# Replacing side chains in a minibinder against an Rrf2 family protein

The site on this Rrf2 family protein posed a problem of charge and shape. Its helical surface was crowded with arginine and lysine, whose charged tips can pair with acids and whose long stems can support packing, while small alanines and polar loops lay in between.

Target sequence: MNSDFCVAVHGLVYLKHKNDMVPSEELAKNICTNPARVRKVMARLKRAGLVQTKEGKVGGYSSVEKAGDITLYRIAEALSIRFVDASWRSGDSDMSCLIASGMAEVMNGIYLELNGLCLDKLKQITVGEVEKQLFSRKRKGEAK

Starting binder: GFNYEDVEDMIDDAFDYFEALLEQLERDDDENGGDENEAMRERLYKLLTALANFLEDDDDPEAAIELIQSFLN

Folding the sequences together gives this model.
């Protein structure tokens, strides 16, 4: 699972909750990651129109209009996330054995289908719904 | 020359690699109750910051590549 995806969802929910300009250091503290990771993720979200930025000494990030309607699919798309992917390829396309030379392409097709199913599910989940789940837990969560 | 999107993908992959290393060094120092890797952790943090700056502002990609190469030496 790519950690950038979680950082993005967490950050957008936090920005929506704060409803104000939030610097990368505050986001990083809440997410429990470093500010450089937050800046990297937010740059991609900005290009996709999923977050606003303000330049200057007191710069930071803020929610866009109707941020609660943002689907997790749009976030995954903005980050080019592949939930099902393999970094390793078996065989070698130059081999004469059809198993050895063809398996990687066949497996890639299977991974693409599975990744498509993941993305289709994410079209059904919004930042607002994640926020709602988090705050519905407050009576079950203990003081921390 | 370089395709701009290919360079950004390379920088993004490098960022993930070095961040994972930084996180491992942080866990190691926490387990040992010390700061044995403090200097390397600071170097890594500076590298990550420089890579984030490139990804934010589309700064000089050759400078970002040189920073990665210099760190690896």
């Amino acid at each position: 699972m790519n950690s950038d995806f979680c950082v993005a969802v967490h950050g957008l929910v936090y920005l929506k909750h704060k409803n104000d300009m939030v610097p990368s250091e505050e986001l990083a503290k809440n997410i429990c990651t470093n500010p450089a990771r937050v800046r990297k993720v937010m740059a991609r979200l900005k290009r996709a129109g999923l977050v606003q930025t303000k330049e200057g000494k007191v710069g930071g990030y803020s929610s866009v209009e109707k941020a609660g309607d943002i689907t997790l699919y749009r976030i995954a798309e903005a980050l080019s996330i592949r939930f099902v992917d393999a970094s390793w390829r078996s065989g070698d396309s130059d081999m004469s054995c059809l198993i050895a030379s063809g398996m990687a392409e066949v497996m890639n097709g299977i991974y693409l289908e599975l990744n498509g199913l993941c993305l289709d599910k994410l079209k059904q989940i919004t930042v607002g719904e994640v926020e709602k789940q988090l705050f519905s837990r407050k009576r079950k969560g203990e003081a921390k | 020359g370089f395709n701009y999107e290919d360079v950004e993908d390379m920088i993004d992959d490098a960022f993930d690699y070095f961040e994972a290393l930084l996180e491992q060094l942080e866990r190691d120092d926490d387990e040992n109750g010390g700061d044995e890797n403090e200097a390397m952790r600071e170097r890594l943090y500076k590298l990550l910051t420089a890579l984030a700056n490139f990804l934010e502002d589309d700064d000089d990609p050759e400078a970002a590549i040189e920073l990665i190469q210099s760190f690896l030496n």

All structures and binding outcomes here were computational predictions, with no affinity measurements behind them.

The 73-residue binder engaged the site with two helices. From helix 1, Glu8, Asp12, Asp16 and Glu19 formed salt bridges across the target's Arg47, Arg44, Lys40 and Arg37. From helix 2, Leu55 rested on target Lys40 and Glu56 paired with target Arg39. Each mutant was built from and compared with the reference, the best design up to that point.

## F15T/Y45R/L55Y

F15T/Y45R/L55Y scored below the starting design, and its position on the target was uncertain. The binder's Phe15 had covered target Ala36, Arg37 and Lys40, and its Tyr45 had touched target Pro35. Losing those rings, or adding arginine near a basic surface, may have hurt.

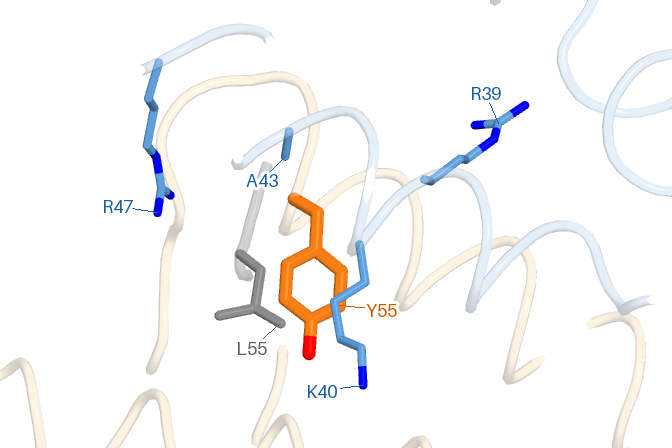
L55Y near target Arg39, Lys40 and Arg47, with the old side chain gray, the new one orange and target residues blue. Only one of the repeated predictions is pictured each time, with dashes for its possible hydrogen bonds; the text follows the consensus of the predictions, so the two can differ.

## D9N/N53H/E56Y

Predicted affinity decreased with D9N/N53H/E56Y, and no reliable binding arrangement emerged. Binder Asn53 and Glu56 had held target Arg39 by a hydrogen bond and a salt bridge, so replacing both plausibly loosened that grip.

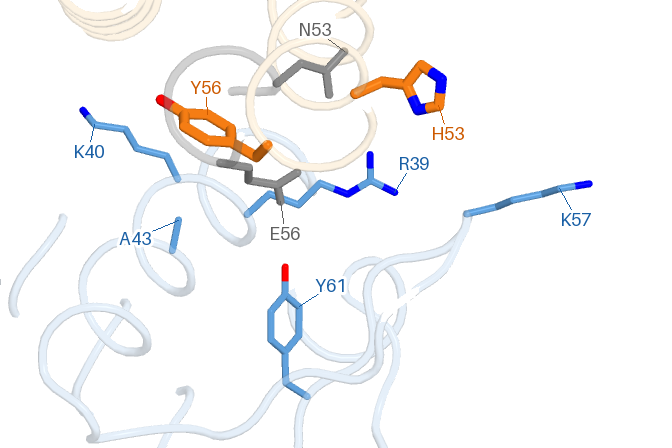
E56Y and N53H near target Arg39, Ala43 and Tyr61.

## E19K/L55G/E56R

E19K/L55G/E56R was predicted to destabilize the complex, leaving the binder's placement in doubt. Acids that had paired with target Arg37 and Arg39 became bases, probably inviting repulsion, while glycine removed the side chain lying on target Lys40.

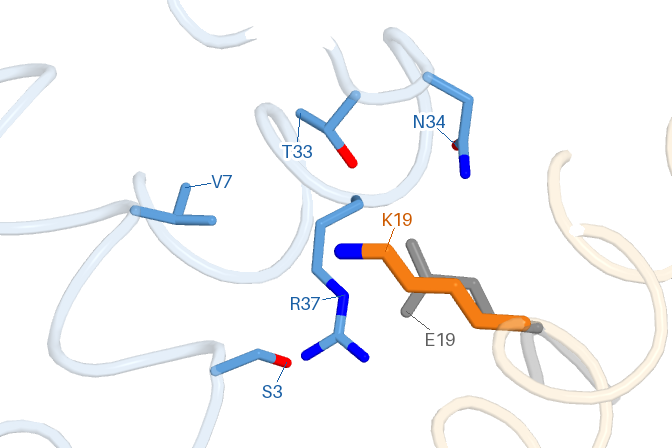
E19K near target Asn34 and Arg37, with the mutant overlaid on the earlier design's pose.

## E19N/T49N

With E19N/T49N the modelled interface improved, and this mutant became the reference. Binder Asn19 kept the hydrogen bond to target Asn34 but gave up the salt bridge to Arg37. Binder Asn49 hydrogen-bonded to target Arg39, which threonine had only grazed. That bond may have outweighed the lost charge pair, although neither replacement was tested alone.

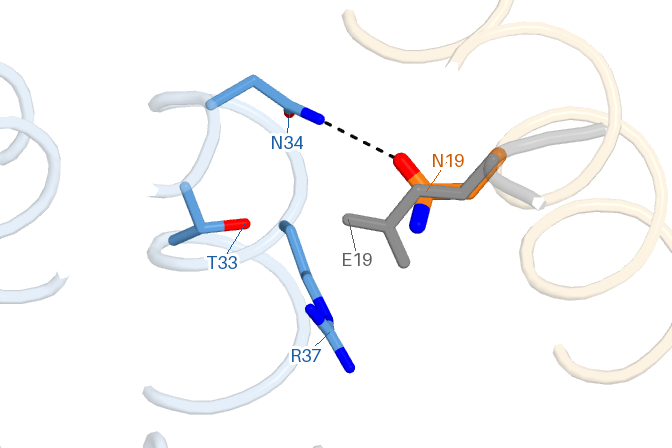
E19N beside target Thr33, Asn34 and Arg37.

## F15L/D16W

The modelled interaction got much weaker with F15L/D16W, and the binder could not be placed with confidence. Leucine offered less surface than the binder's Phe15 ring, and bulky tryptophan replaced an acid paired with target Lys40. Either could have been responsible.

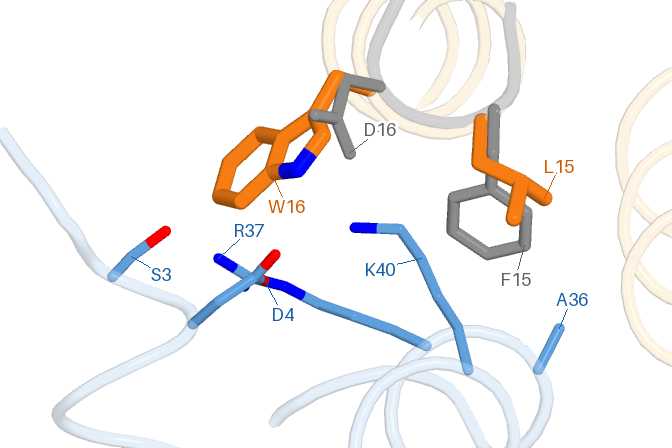
D16W and F15L near target Asp4, Arg37 and Lys40, superimposed on the earlier design's pose.

## L55F

L55F increased predicted affinity and was carried forward. Like leucine, binder Phe55 lay against target Lys40, and binder Ala52 regained an earlier contact with target Ala36. This lone replacement earned the credit, probably because a broad ring covered the lysine's stem better.

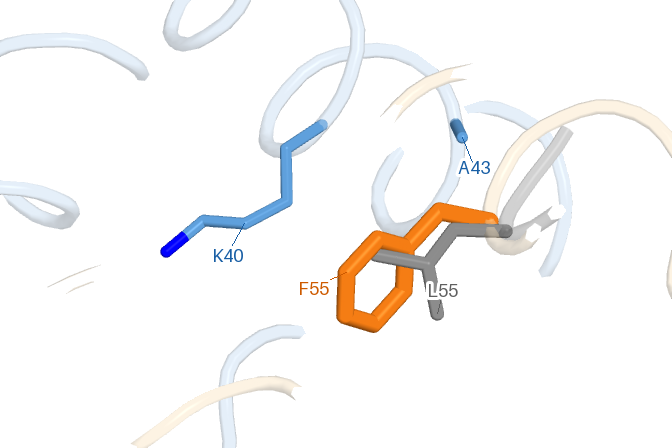
L55F beside target Lys40 and Ala43.

## A52E/N53Q/F55K

A52E/N53Q/F55K scored far below the reference, with no trustworthy model of the complex. Glutamate may have been too large where binder Ala52 had nestled against target Ala36 and Arg39, and lysine put a positive charge where the ring had met target Lys40.

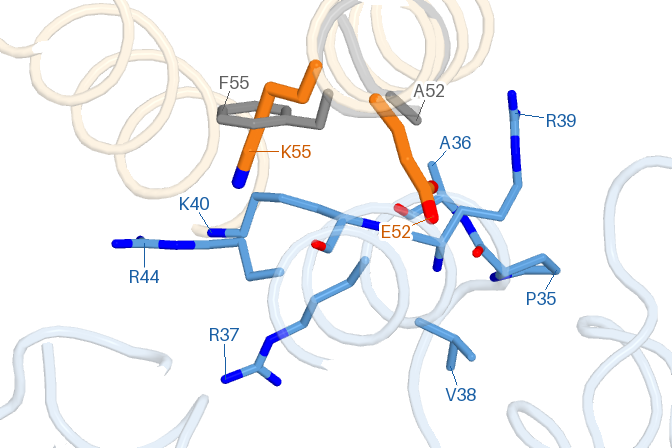
A52E and F55K near target Ala36, Arg39 and Lys40, shown on the earlier design's pose.

## E8N/D9T/E23F

The modelled interface deteriorated with E8N/D9T/E23F. None of the new side chains kept a steady hold on the target. The likeliest cost was the salt bridge from binder Glu8 to target Arg47, which the shorter, neutral asparagine could not supply.

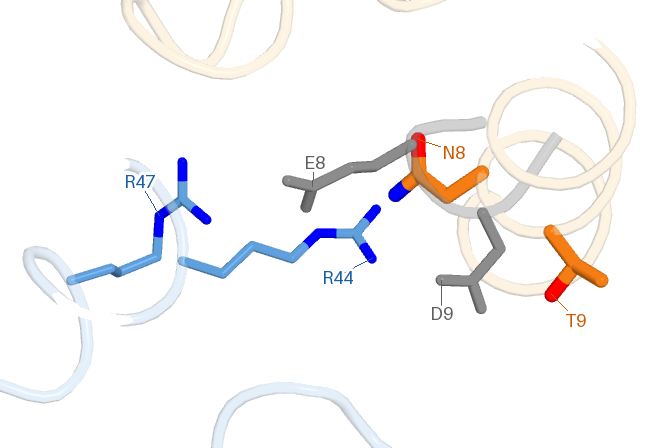
E8N and D9T near target Arg44 and Arg47.

## Y45F/L48Y

Y45F/L48Y sharply decreased predicted affinity and left the binding mode unresolved. Binder Tyr45, next to target Pro35, lost its hydroxyl, while binder Leu48, which had skimmed target Asn34 and Ala36, grew larger. Crowding was possible, but the contacts did not settle the cause.

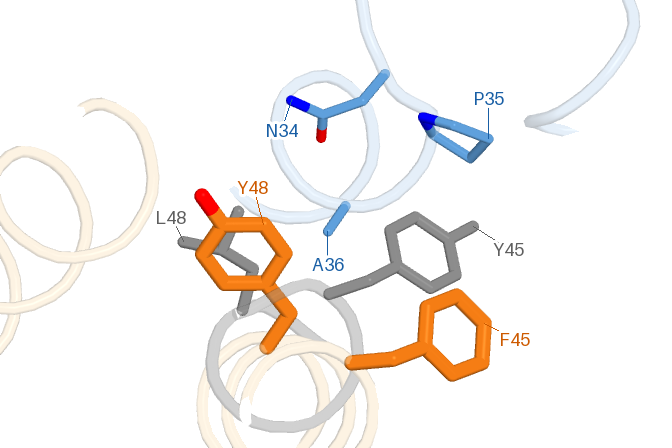
L48Y and Y45F near target Asn34, Pro35 and Ala36.

## D12A/E23Q

D12A/E23Q was predicted to destabilize the complex greatly. Binder Asp12 had bridged target Lys40 and Arg44, which alanine hardly reached. Since binder Glu23 had only brushed target Thr33, the missing aspartate seemed the main loss, despite its former closeness to the like-charged target Asp4.

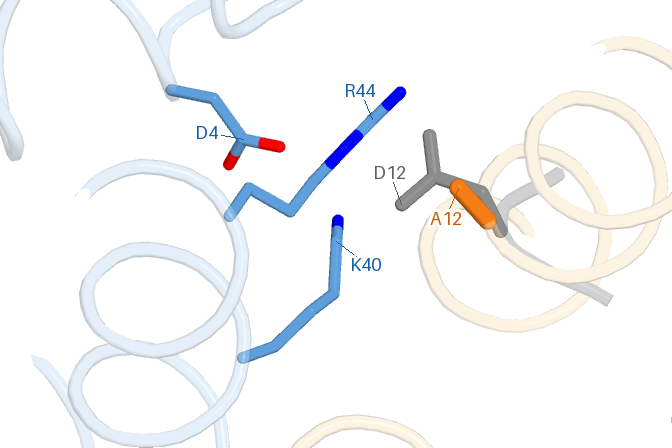
D12A among target Asp4, Lys40 and Arg44.

## D9H/L48R/A52G

For D9H/L48R/A52G, the modelled interaction got far weaker and the binder's orientation was uncertain. Arginine brought positive charge toward a basic site. Glycine removed the binder's Ala52 methyl group from target Ala36 and Arg39 and may also have loosened helix 2.

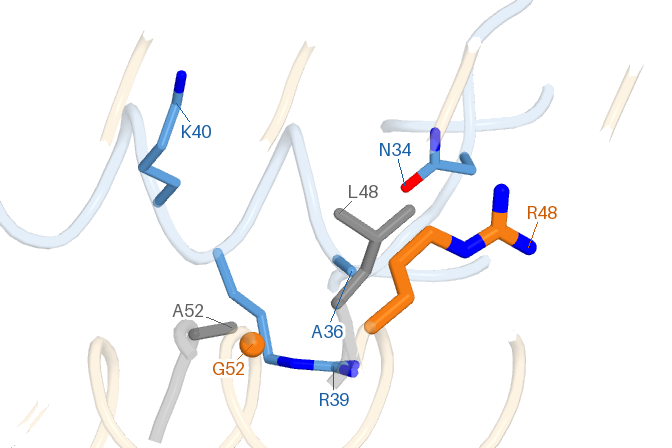
A52G and L48R near target Asn34, Ala36 and Arg39.

## E8Q/F55M/D58W

E8Q/F55M/D58W scored below the reference. Binder Glu8 and the loop residue Asp58 both lost their salt bridges to target Arg47. Binder Gln8 still hydrogen-bonded to that arginine, and Met55 lay along target Lys40 and Arg44, but these contacts apparently did not compensate.

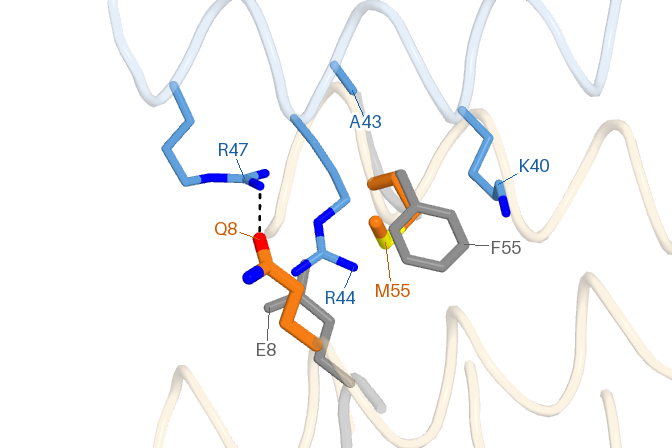
F55M and E8Q near target Lys40, Arg44 and Arg47.

## A14S/D16Q/L22Y

Predicted affinity increased with A14S/D16Q/L22Y, making it the new reference. Binder Gln16 surrendered a salt bridge to target Lys40 but removed a negative charge near target Asp4. Binder Tyr22 settled against target Asn34, which leucine had scarcely touched, while Ser14 made no lasting contact.

Elsewhere, binder Tyr45 gained a hydrogen bond to the target's Ala36 backbone, and binder Asp9 paired with target Arg44. Reduced repulsion and added packing could both have contributed.

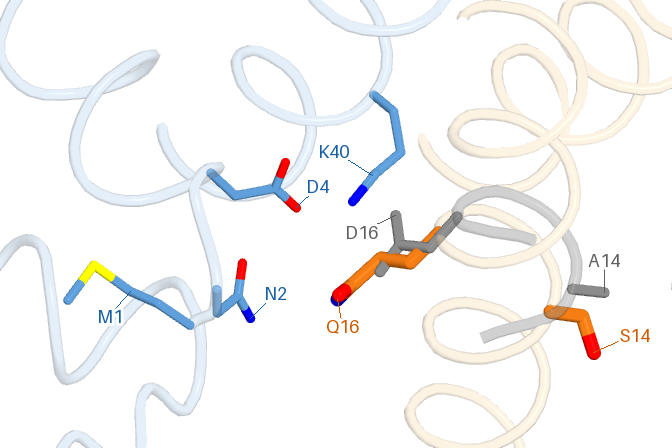
D16Q and A14S near target Asn2, Asp4 and Lys40.

## E38R/R41A

E38R/R41A left predicted affinity essentially unchanged, so the reference was kept. Neither of these helix 2 positions engaged the target before or after, which probably explained their tolerance.

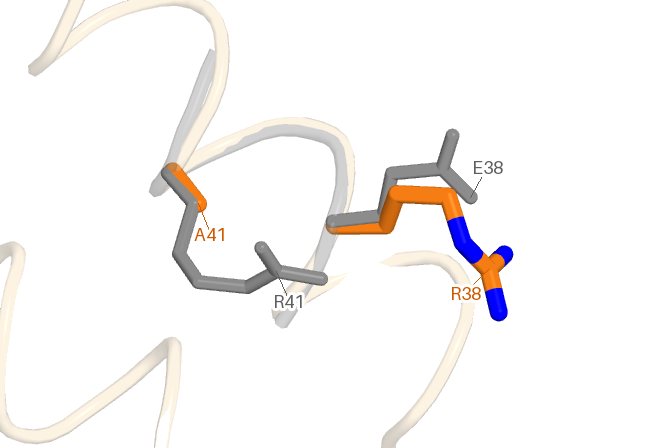
E38R and R41A, with no target residue close enough to draw.

## Y45H/E56A

The modelled interface deteriorated severely with Y45H/E56A. Histidine lost the packing and backbone hydrogen bond that binder Tyr45 had made around target Asn34 and Ala36, and alanine lost the salt bridge to target Arg39. With both ends of the helix 2 contact patch affected, neither could be singled out.

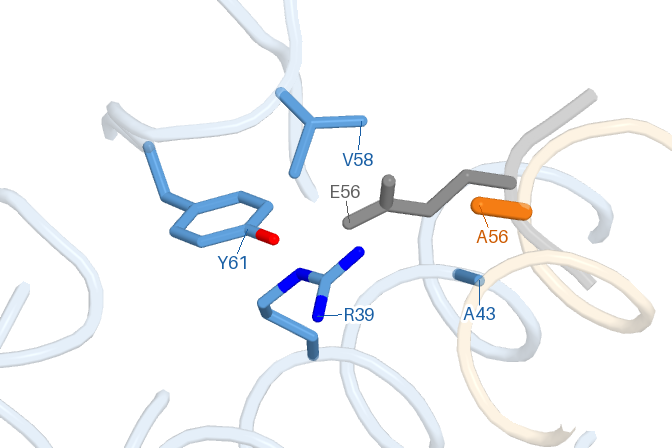
E56A near target Arg39, Ala43, Val58 and Tyr61.

## Q16H/E56Y

Q16H/E56Y scored far below the reference. Binder His16 hydrogen-bonded to target Asp4, and binder Tyr56 spread across target Arg39, Ala43, Val58 and Tyr61, adding hydrogen bonds. The salt bridge to Arg39 was gone, however, suggesting that wider contact was no substitute for charge pairing here.

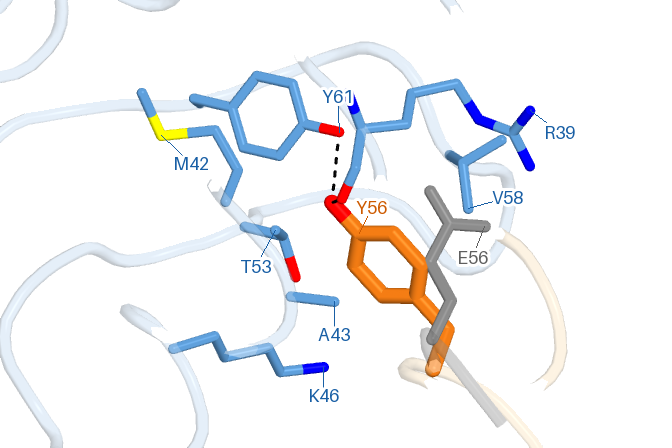
E56Y among target Arg39, Ala43, Val58 and Tyr61.

## Y4Q

With Y4Q the modelled interaction stayed about the same, and the replacement was not retained. Binder position 4 had no stable target contact in either form. A new hydrogen bond from binder Asp9 to target Ser80 brought no evident benefit.

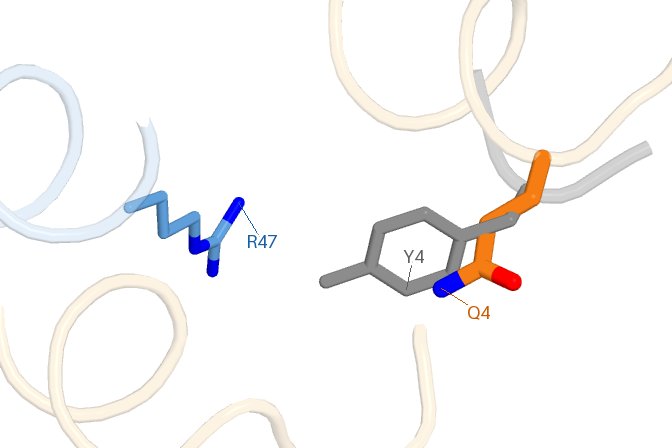
Y4Q near target Arg47.

## D12S/N49Y

D12S/N49Y made the modelled interaction much weaker. Binder Ser12 reached target Lys40 and Arg44 with hydrogen bonds in place of salt bridges, and binder Tyr49 leaned on target Arg39 without asparagine's hydrogen bond. As with D12A, the missing charge was a likely cause, though neither mutant isolated it.

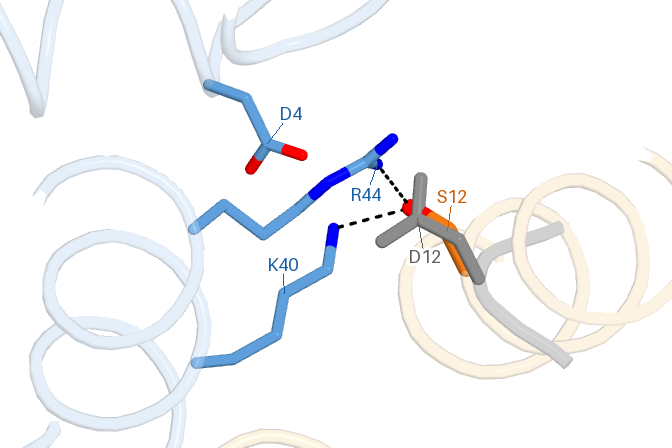
D12S among target Asp4, Lys40 and Arg44.

## The resulting design and what the target favored

The best design carried A14S/D16Q/E19N/L22Y/T49N/L55F. It scored far above the start, with a confidently predicted interface.

Final binder: GFNYEDVEDMIDDSFQYFNALYEQLERDDDENGGDENEAMRERLYKLLNALANFFEDDDDPEAAIELIQSFLN

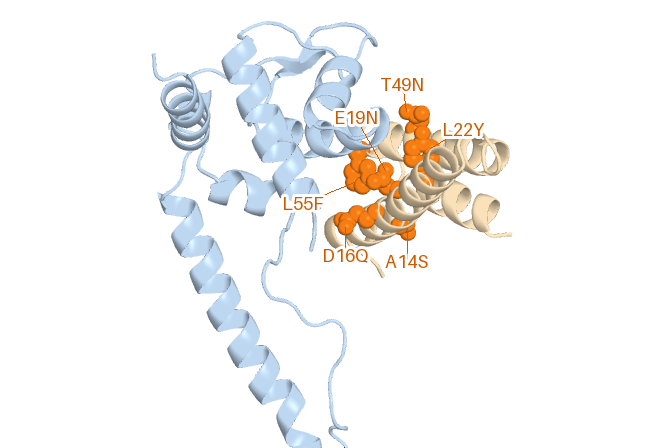
The final complex, with the target pale blue, the binder pale orange and side chains that differ from the start as orange spheres.

The predictions favored binder acids aimed at particular target bases: Asp12 between Lys40 and Arg44, Glu56 at Arg39, and Glu8 and Asp58 at Arg47. Binder Asp9 and Glu23 also ended up paired with target Arg44 and Arg37. Yet neutral amides served at binder position 16, near target Asp4, and position 19, beside target Asn34. Binder Asn49 and Asn53 added hydrogen bonds to target Arg39.

For packing, the models preferred binder Phe15 and Phe55 flanking target Lys40, Tyr22 and Tyr45 around target Asn34, and a small alanine at binder position 52. Of the retained replacements, only L55F was tested alone.

The predictions argued against new positive charges facing the site, glycine in the contact stretch of helix 2, and bulkier residues at binder position 48. Above all, they disfavored giving up the acids at binder positions 12 and 56, even for side chains that still touched the target.